# Reshaping a nanobody against a helical Citrus protein

The surface this binder covers is mostly helical, with hydrophobic and aromatic side chains set among glutamates and a few other polar residues. It belongs to an argininosuccinate lyase C-terminal domain-containing protein from Citrus, possibly a single domain of it.

Target sequence: MDDSSASYIHLVHHLIEECLVFNMSKEECMEALSKHANIKPVITSTVWKELEKENKEFFEAYARKNAERATVMETRERIEKMLANSTTIRDTK

Starting nanobody: QVQLVESGGGLVQVGGSLRLSCVVSGSISSRSIMGWYRQAPGKRREMVADIITEDNIVYAGSVKGRFTISRDNAKKTSYLQMNNVKPEDTGVYYCRLLSPNGYWGQGTQVTVSS

Predicted complex (target, then binder):
Amino acid sequence: MDDSSASYIHLVHHLIEECLVFNMSKEECMEALSKHANIKPVITSTVWKELEKENKEFFEAYARKNAERATVMETRERIEKMLANSTTIRDTK
Amino acid sequence: QVQLVESGGGLVQVGGSLRLSCVVSGSISSRSIMGWYRQAPGKRREMVADIITEDNIVYAGSVKGRFTISRDNAKKTSYLQMNNVKPEDTGVYYCRLLSPNGYWGQGTQVTVSS
């Protein structure tokens, strides 16, 4: 495996964890990382799916918690908070 | 490349307390999402607690109010404080990182004696 490819996957994994901190869905995470970190949505989706496969109970609880939250209209607020608090995204610009 | 080492398990009396530790080594972020899982004989491994942030923690209902998860990011260590333990808490406790590769520790045995 190429060291640069492994580093890229670690970056994507880390950014997904930051999205999880702000209770973002997979789709919100894909959109945010595409728009603000230039990560193709398919790559984000692939890493997210691997996380789900290996961490089923976490993601089941996470999805249930998010279903209890208010509507999709708060999505912009969560993305903005993630961006304001992410040093990793600032470092990639 | 990533290693997880649990410690602190052992024999504890019903109603007693025990503190588990998990040290992570290798190339990971100090802010990785960490969790504790357990498995009793003949049962599936179940979530005990996941810590996303100090303000965003998920507990299994069976341990809420009795167990506390925490972490020391500088030491890459997660702790599980087990208070008021019950016989059903007996099992092997595993530390876990949220990762696409399924990193687990070797587990530490907790046995609650009545």

Every structure and outcome here is computed, and none has experimental support. Numbering runs sequentially along each chain, with no antibody scheme. Target residues are always called so; all others are the binder's, mostly in its binding loops, CDR1 to CDR3. Each candidate makes replacements in the reference, the best design so far, and is compared with it.

## 1. S29F, T53D and L98V

These lie in CDR1, CDR2 and CDR3 respectively. The starting design has no reliable pose, so their original contacts are unknown. Should we expect a downgrade from the reference?

Prediction: Yes, a downgrade. This candidate also lacks a dependable pose, leaving no contacts to explain the result.

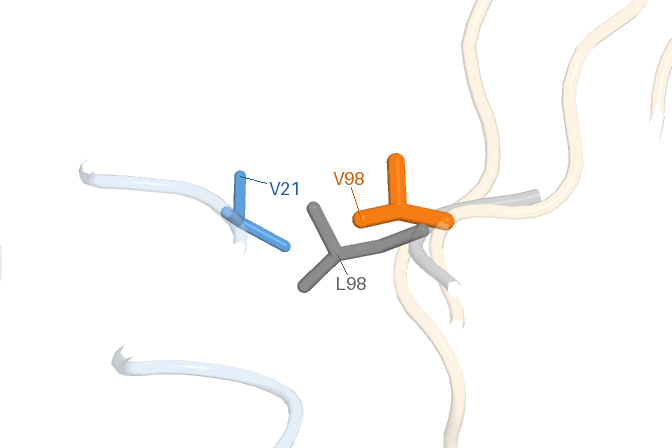
L98V near target V21, with the designs superimposed; close-ups show old side chains in gray, new ones in orange and target residues in blue. Only one of the repeated predictions is pictured each time, with dashes for its possible hydrogen bonds; the text goes by what most predictions agree on, which may be fewer bonds.

## 2. R96K and P100L

Both lie in CDR3, again without known contacts. Would they likely compromise the binder's hold?

Prediction: Unlikely; the hold should tighten, and this becomes the reference. A pose emerges in which K96 hydrogen-bonds to target N55 and the backbone of target E54, while L100 rests against target H13, E50 and L51. Leucine plausibly supplies a hydrophobic anchor that proline cannot, though neither replacement is tested alone.

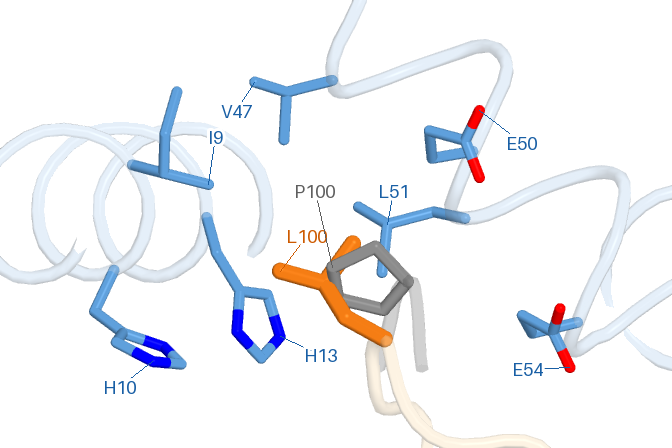
P100L among target H13, E50 and L51.

## 3. V58F and L98H

V58 in CDR2 only grazes target K65. L98 in CDR3 contacts target E17, L20, L51, N55, F58 and F59. Where does this candidate stand in predicted binding?

Prediction: Far ahead of the reference, which it replaces. Binder F58 nestles against target F58, A61, Y62 and K65, while H98 trades broad packing for close contact and a hydrogen bond with target N55. Among other shifts, R31 gains contact with target E18 and V21. The ring probably fills space that valine leaves empty, and histidine suits a polar neighbour, but the credit cannot be divided.

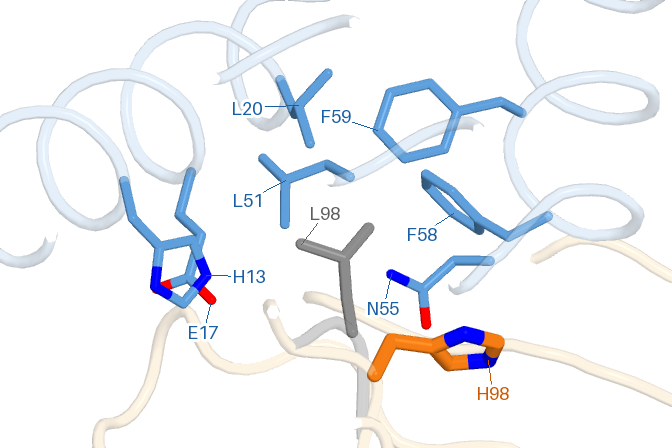
L98H beside target L20, L51, N55 and F58.

## 4. N56Y and F58W

In CDR2, N56 touches target V21 and hydrogen-bonds to its backbone, while F58 occupies the patch around target Y62. Keep or toss, going by predicted binding?

Prediction: Toss; modelled binding worsens sharply, and no reliable pose remains. Both side chains grow, so crowding is plausible, as is the loss of asparagine's hydrogen bond.

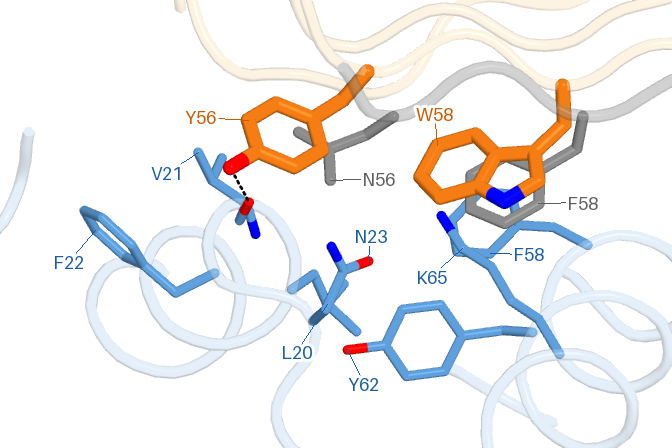
N56Y and F58W near target V21, F58, Y62 and K65.

## 5. S99G

S99 in CDR3 hydrogen-bonds to target N55 through its own backbone. Should we expect removing its side chain to be a downgrade?

Prediction: No, an upgrade, and it is carried forward. G99 makes the same bond, so the contacts do not explain the gain. Glycine may let the loop adopt its bound shape with less strain.

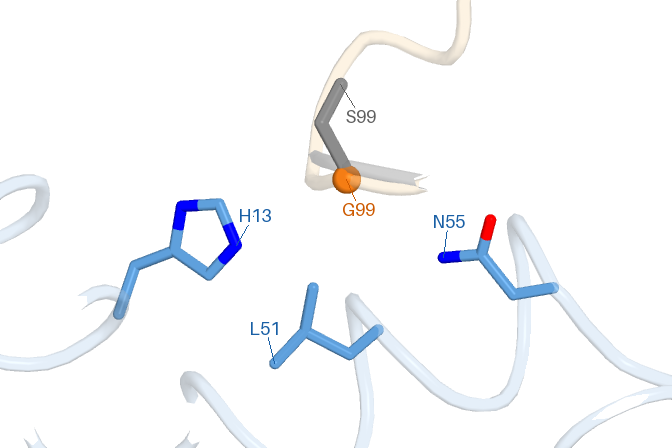
S99G near target H13, L51 and N55.

## 6. G99Q and N101R

In CDR3, G99 makes the backbone bond to target N55, and N101 brushes target E54. Would longer side chains likely compromise the hold?

Prediction: Yes, they likely would. Q99 keeps the bond and R101 still only brushes target E54, while L100 loses contact with target E50. Giving up glycine's flexibility may disturb the loop, although the replacements are not separated.

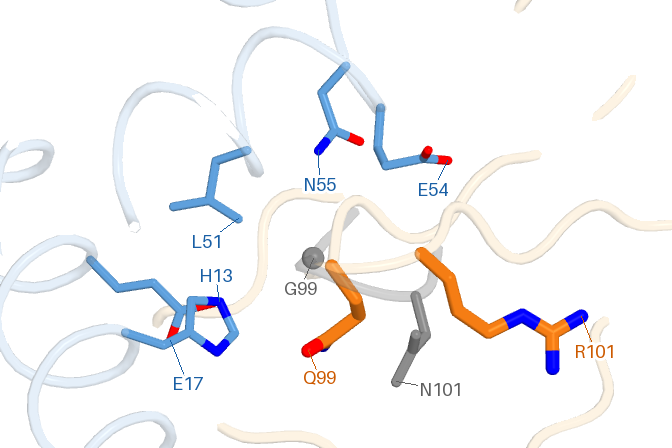
G99Q and N101R near target E54 and N55.

## 7. L100I

L100 in CDR3 lies against target H13, E50 and L51. Where does its isomer stand in predicted binding?

Prediction: Behind the reference. I100 retains target H13 and L51 but loses E50. Isoleucine is similarly hydrophobic but branches nearer the backbone, so shape probably matters here.

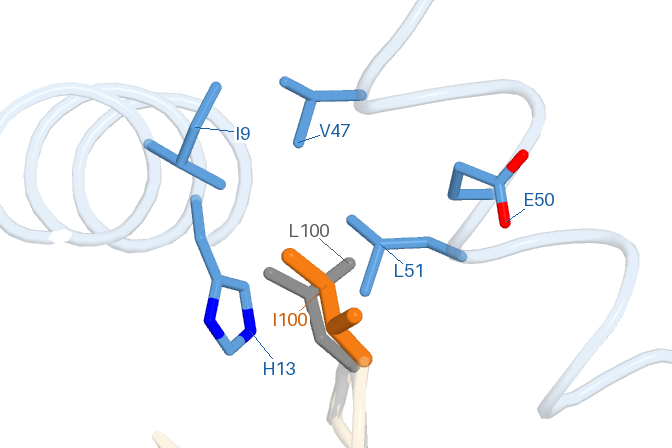
L100I among target H13, E50 and L51.

## 8. K96R, H98L and L100M

In CDR3, K96 hydrogen-bonds to target E54 and N55, H98 bonds to target N55, and L100 meets target H13, E50 and L51. Keep or toss?

Prediction: Toss; modelled binding worsens greatly. R96 preserves lysine's bonds, but L98 only packs, against target N55, F58 and F59. M100 leaves target H13 and reaches I9 and V47, while N56 loses its hold on target V21. The lost hydrogen bonds may outweigh the new hydrophobic contacts.

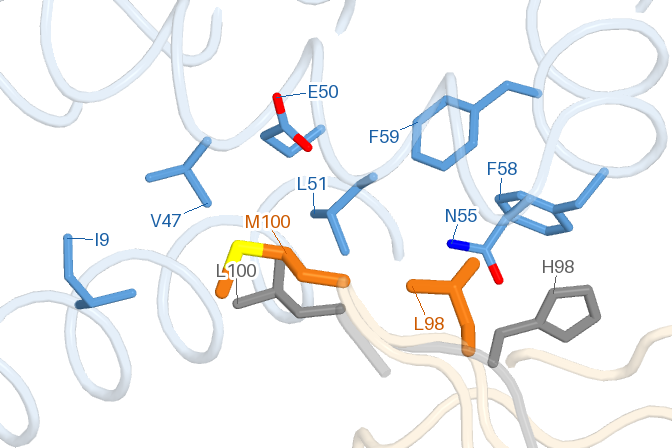
H98L and L100M near target I9, V47, L51, N55 and F58.

## 9. S32N, I33V and H98F

In CDR1, S32 skims target E17 and I33 leans on target F58. H98 bonds to target N55. Should we expect a downgrade?

Prediction: Yes, a downgrade. N32 and the V33 backbone hydrogen-bond to target E17, and F98 spreads across target E17, L20, L51, N55, F58 and F59. However, the bond from position 98 to target N55 disappears, as does one from the I57 backbone to target K65. Broader packing seems a poor substitute, though no single replacement can be blamed.

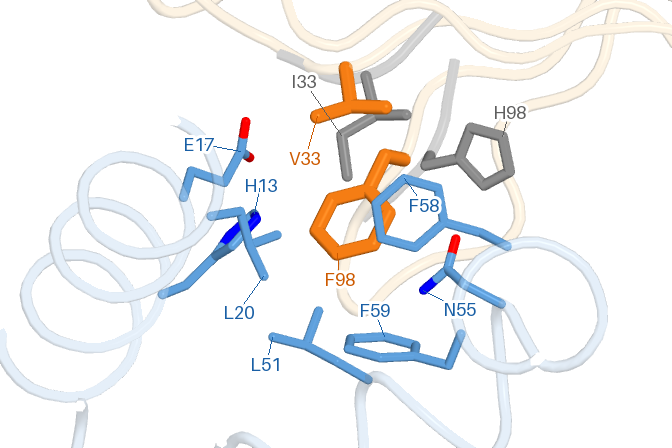
I33V and H98F near target E17, L20, N55 and F58.

## 10. T53L and L100M

T53 in CDR2 rests on target V21, and L100 on target H13, E50 and L51. Would these replacements likely compromise the hold?

Prediction: Yes, the hold probably loosens. Both new residues keep the same partners, so the contacts offer no explanation. Flexible methionine may simply fit less snugly.

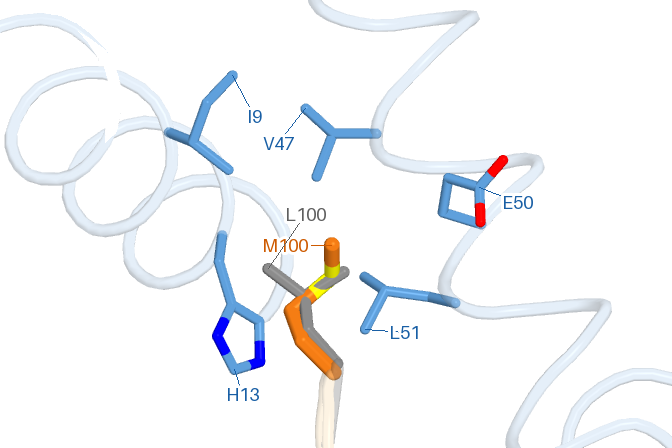
L100M among target H13, E50 and L51.

## 11. D50T and L100I

D50 in CDR2 sits against target F58, and L100 against target H13, E50 and L51. Where does this candidate stand in predicted binding?

Prediction: Far behind the reference. T50 still meets target F58, I100 exchanges target E50 for V47, and R31 and N56 lose their packing against target V21. L100I alone costs less, suggesting that D50T adds to the damage.

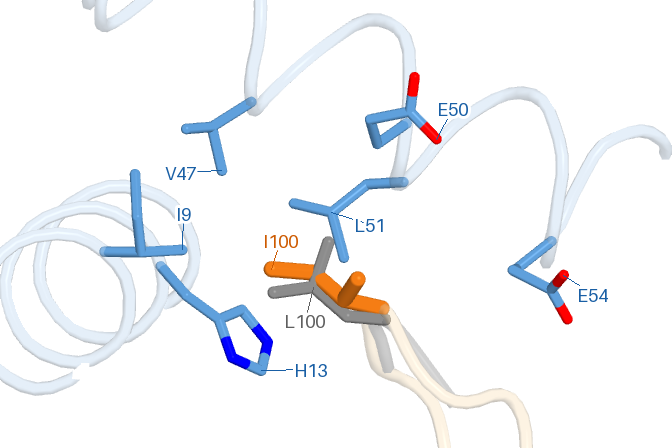
L100I near target H13, V47, E50 and L51.

## 12. R31G and S32T

In CDR1, R31 lies along target E18 and V21 and forms a salt bridge with that glutamate. S32 skims target E17. Keep or toss?

Prediction: Toss; modelled binding falls steeply. Neither new residue holds a steady contact, and the pose shifts. Framework Y37 leaves target E57, T53 leaves target V21, and N56 loses its hydrogen bond there. Arginine's charge and reach probably help fix the binder's orientation.

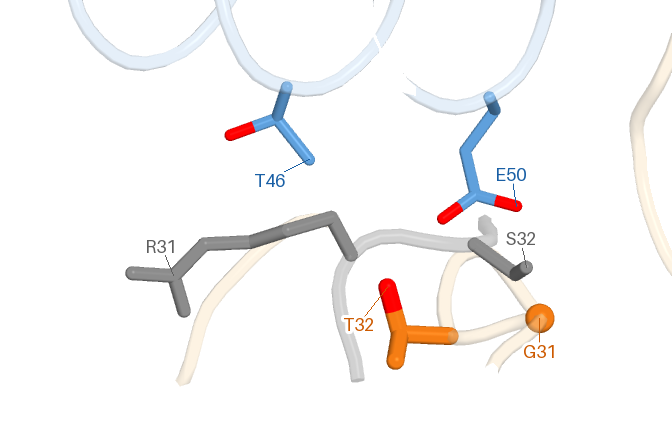
R31G and S32T with target T46 and E50, the designs superimposed.

## 13. R31P and I33T

These CDR1 replacements alter R31, paired with target E18, and I33, which leans on target F58. Should we expect a downgrade?

Prediction: Yes, a large one. P31 touches target E17 and E18 but cannot form a salt bridge. T33 keeps target F58 and hydrogen-bonds to target E17, while I57 loses its backbone bond to target K65. New contacts apparently fail to compensate for these losses.

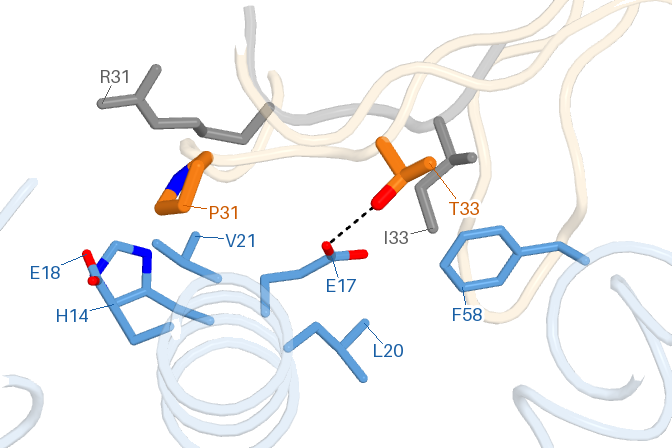
R31P and I33T near target E17, E18, V21 and F58.

## 14. S32Y and D50P

S32 in CDR1 has only a glancing contact with target E17, while D50 in CDR2 meets target F58. Would these replacements likely compromise the hold?

Prediction: Yes, probably severely. Y32 finds no steady partner, and although P50 still touches target F58, the pose moves. I52, N56 and I57 lose contacts with target L20, V21 and K65 respectively. Proline may distort the strand supporting CDR2, or tyrosine may be too bulky.

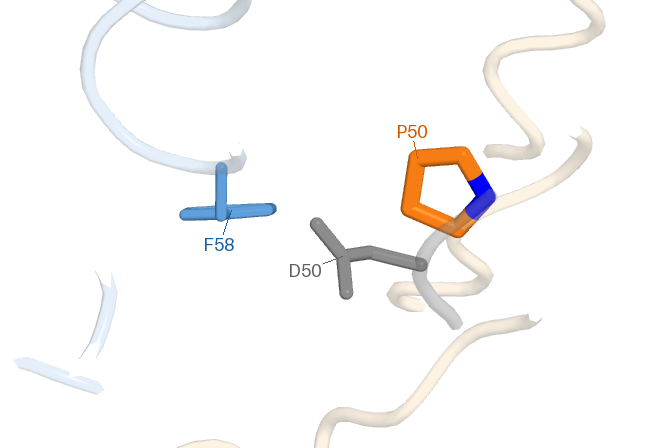
D50P beside target F58.

## 15. I52F, N56W and G99R

In CDR2, I52 contacts target L20 and N56 bonds to the backbone of target V21. G99 in CDR3 bonds to target N55. Where does this candidate stand in predicted binding?

Prediction: Far behind the reference, with no trustworthy pose. As in candidate 4, an aromatic at position 56 accompanies the collapse, suggesting limited room there, though all these replacements add bulk.

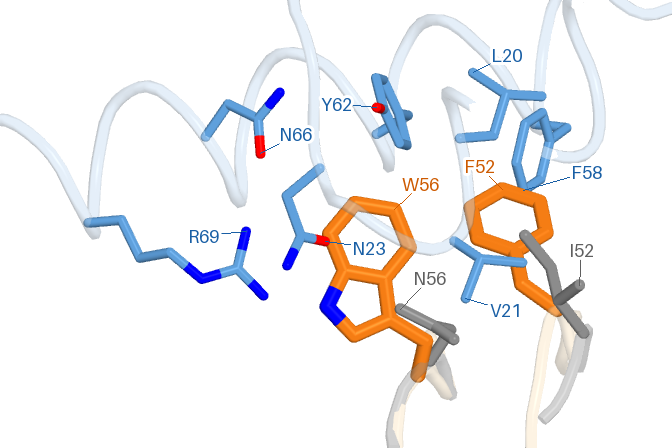
I52F and N56W near target L20, V21 and Y62, the designs superimposed.

## 16. G102E

G102 in CDR3 has no steady contact with the target. Keep or toss its replacement by glutamate?

Prediction: Toss; modelled binding worsens drastically, and the pose becomes unreliable. The new negative charge may be repelled by nearby target E54, or the loop may need glycine's backbone freedom. A position can matter without touching the target.

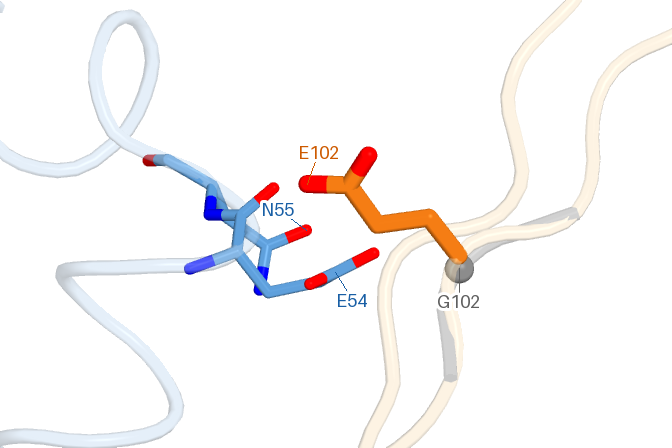
G102E near target E54 and N55, the designs superimposed.

## 17. R31K, S32E and F58W

In CDR1, R31 pairs with target E18 and S32 skims target E17. In CDR2, F58 contacts target F58, A61, Y62 and K65. Should we expect a downgrade?

Prediction: Yes, a large downgrade. K31 preserves the salt bridge and W58 keeps phenylalanine's partners, but E32 puts a negative charge close to target E17. Repulsion is the most evident suspect, although the other replacements may contribute.

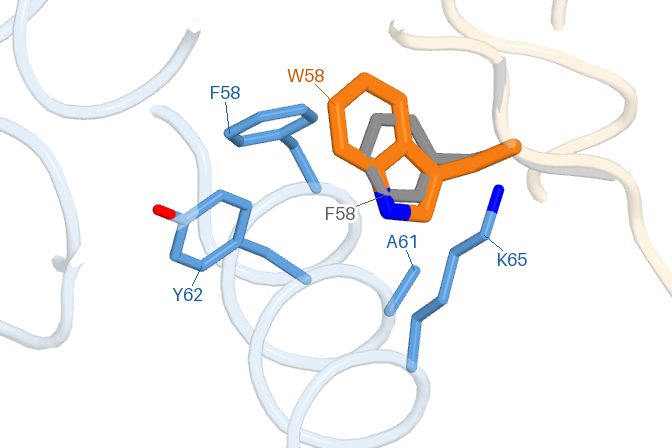
F58W against target F58, A61, Y62 and K65.

## 18. F58N, G99R and N101R

F58 in CDR2 fills the patch around target Y62. In CDR3, G99 bonds to target N55 and N101 brushes target E54. Would these replacements likely compromise the hold?

Prediction: Yes, and likely by a wide margin. N58 retains only target A61, and N56 loses target V21. R99 keeps the backbone bond, touches target H13 and gains a salt bridge to target E17, while R101 stays peripheral. That salt bridge probably cannot repay the loss of aromatic packing and glycine's flexibility.

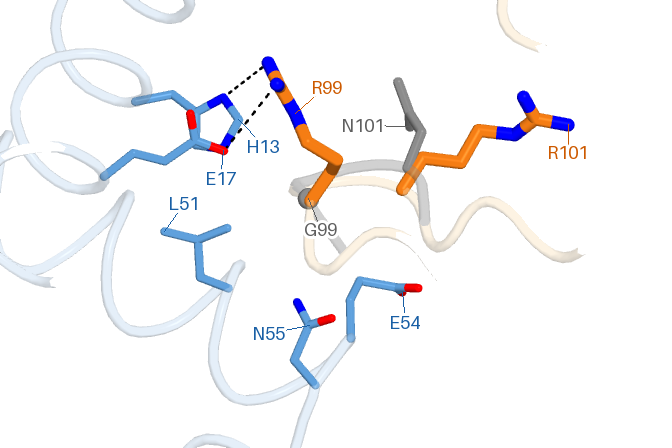
G99R and N101R near target H13, E17, E54 and N55.

## 19. S30D, K96R and N101R

S30 in CDR1 has no steady partner. In CDR3, K96 hydrogen-bonds to target N55 and the backbone of target E54, a residue that N101 brushes. Where does this candidate stand in predicted binding?

Prediction: Ahead of the reference, and it is kept. R96 preserves those bonds and adds a salt bridge to target E54, which also gains a hydrogen bond from the G102 backbone. D30 has no steady contact and R101 only grazes target E54. The firmer grip on this glutamate is the likeliest reason, though no replacement is isolated. K96R and N101R also appear in losing candidates, so their company evidently matters.

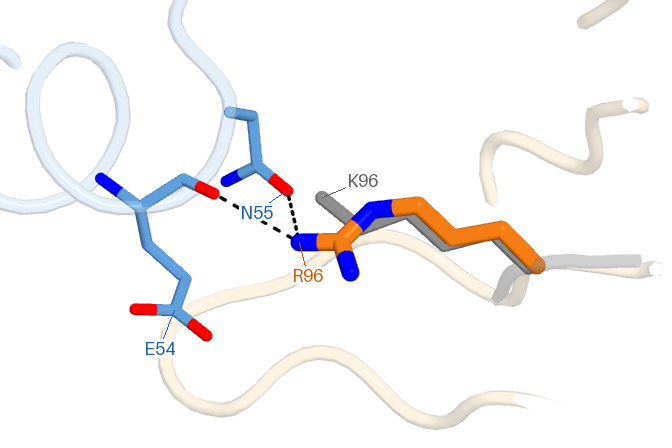
K96R beside target E54 and N55.

## What this target wants

Candidate 19 is the best design overall, with a confidently modelled interface and predicted binding far better than the start. It carries S30D, V58F, L98H, S99G, P100L and N101R, with position 96 back at its original arginine.

Final nanobody: QVQLVESGGGLVQVGGSLRLSCVVSGSISDRSIMGWYRQAPGKRREMVADIITEDNIFYAGSVKGRFTISRDNAKKTSYLQMNNVKPEDTGVYYCRLHGLRGYWGQGTQVTVSS

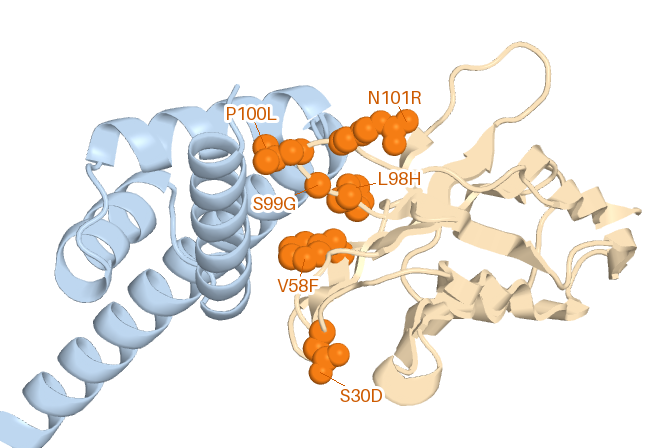
The final complex, with the target in pale blue, the binder in pale orange and side chains that differ from the start as orange spheres.

The predictions favor hydrophobic anchors of a particular shape: phenylalanine at binder position 58 against target F58, A61, Y62 and K65, and leucine at 100 against target H13 and L51. I33, D50 and I52 add packing around target F58, with I52 also reaching target L20.

Around these anchors, they favor well-matched polar groups: arginines at 31 and 96 for target E18 and E54, histidine at 98 for target N55, and asparagine at 56 for the backbone of target V21. Glycine is preferred at 99 and 102, where the backbone makes the hydrogen bonds.

They disfavor glutamate at 102 and isoleucine at 100, each tested alone. Less certainly, since the evidence comes from combined replacements, they argue against aromatics at 56, a negative charge at 32, losing the positive charge at 31, and trading the hydrogen bond at 98 for hydrophobic bulk.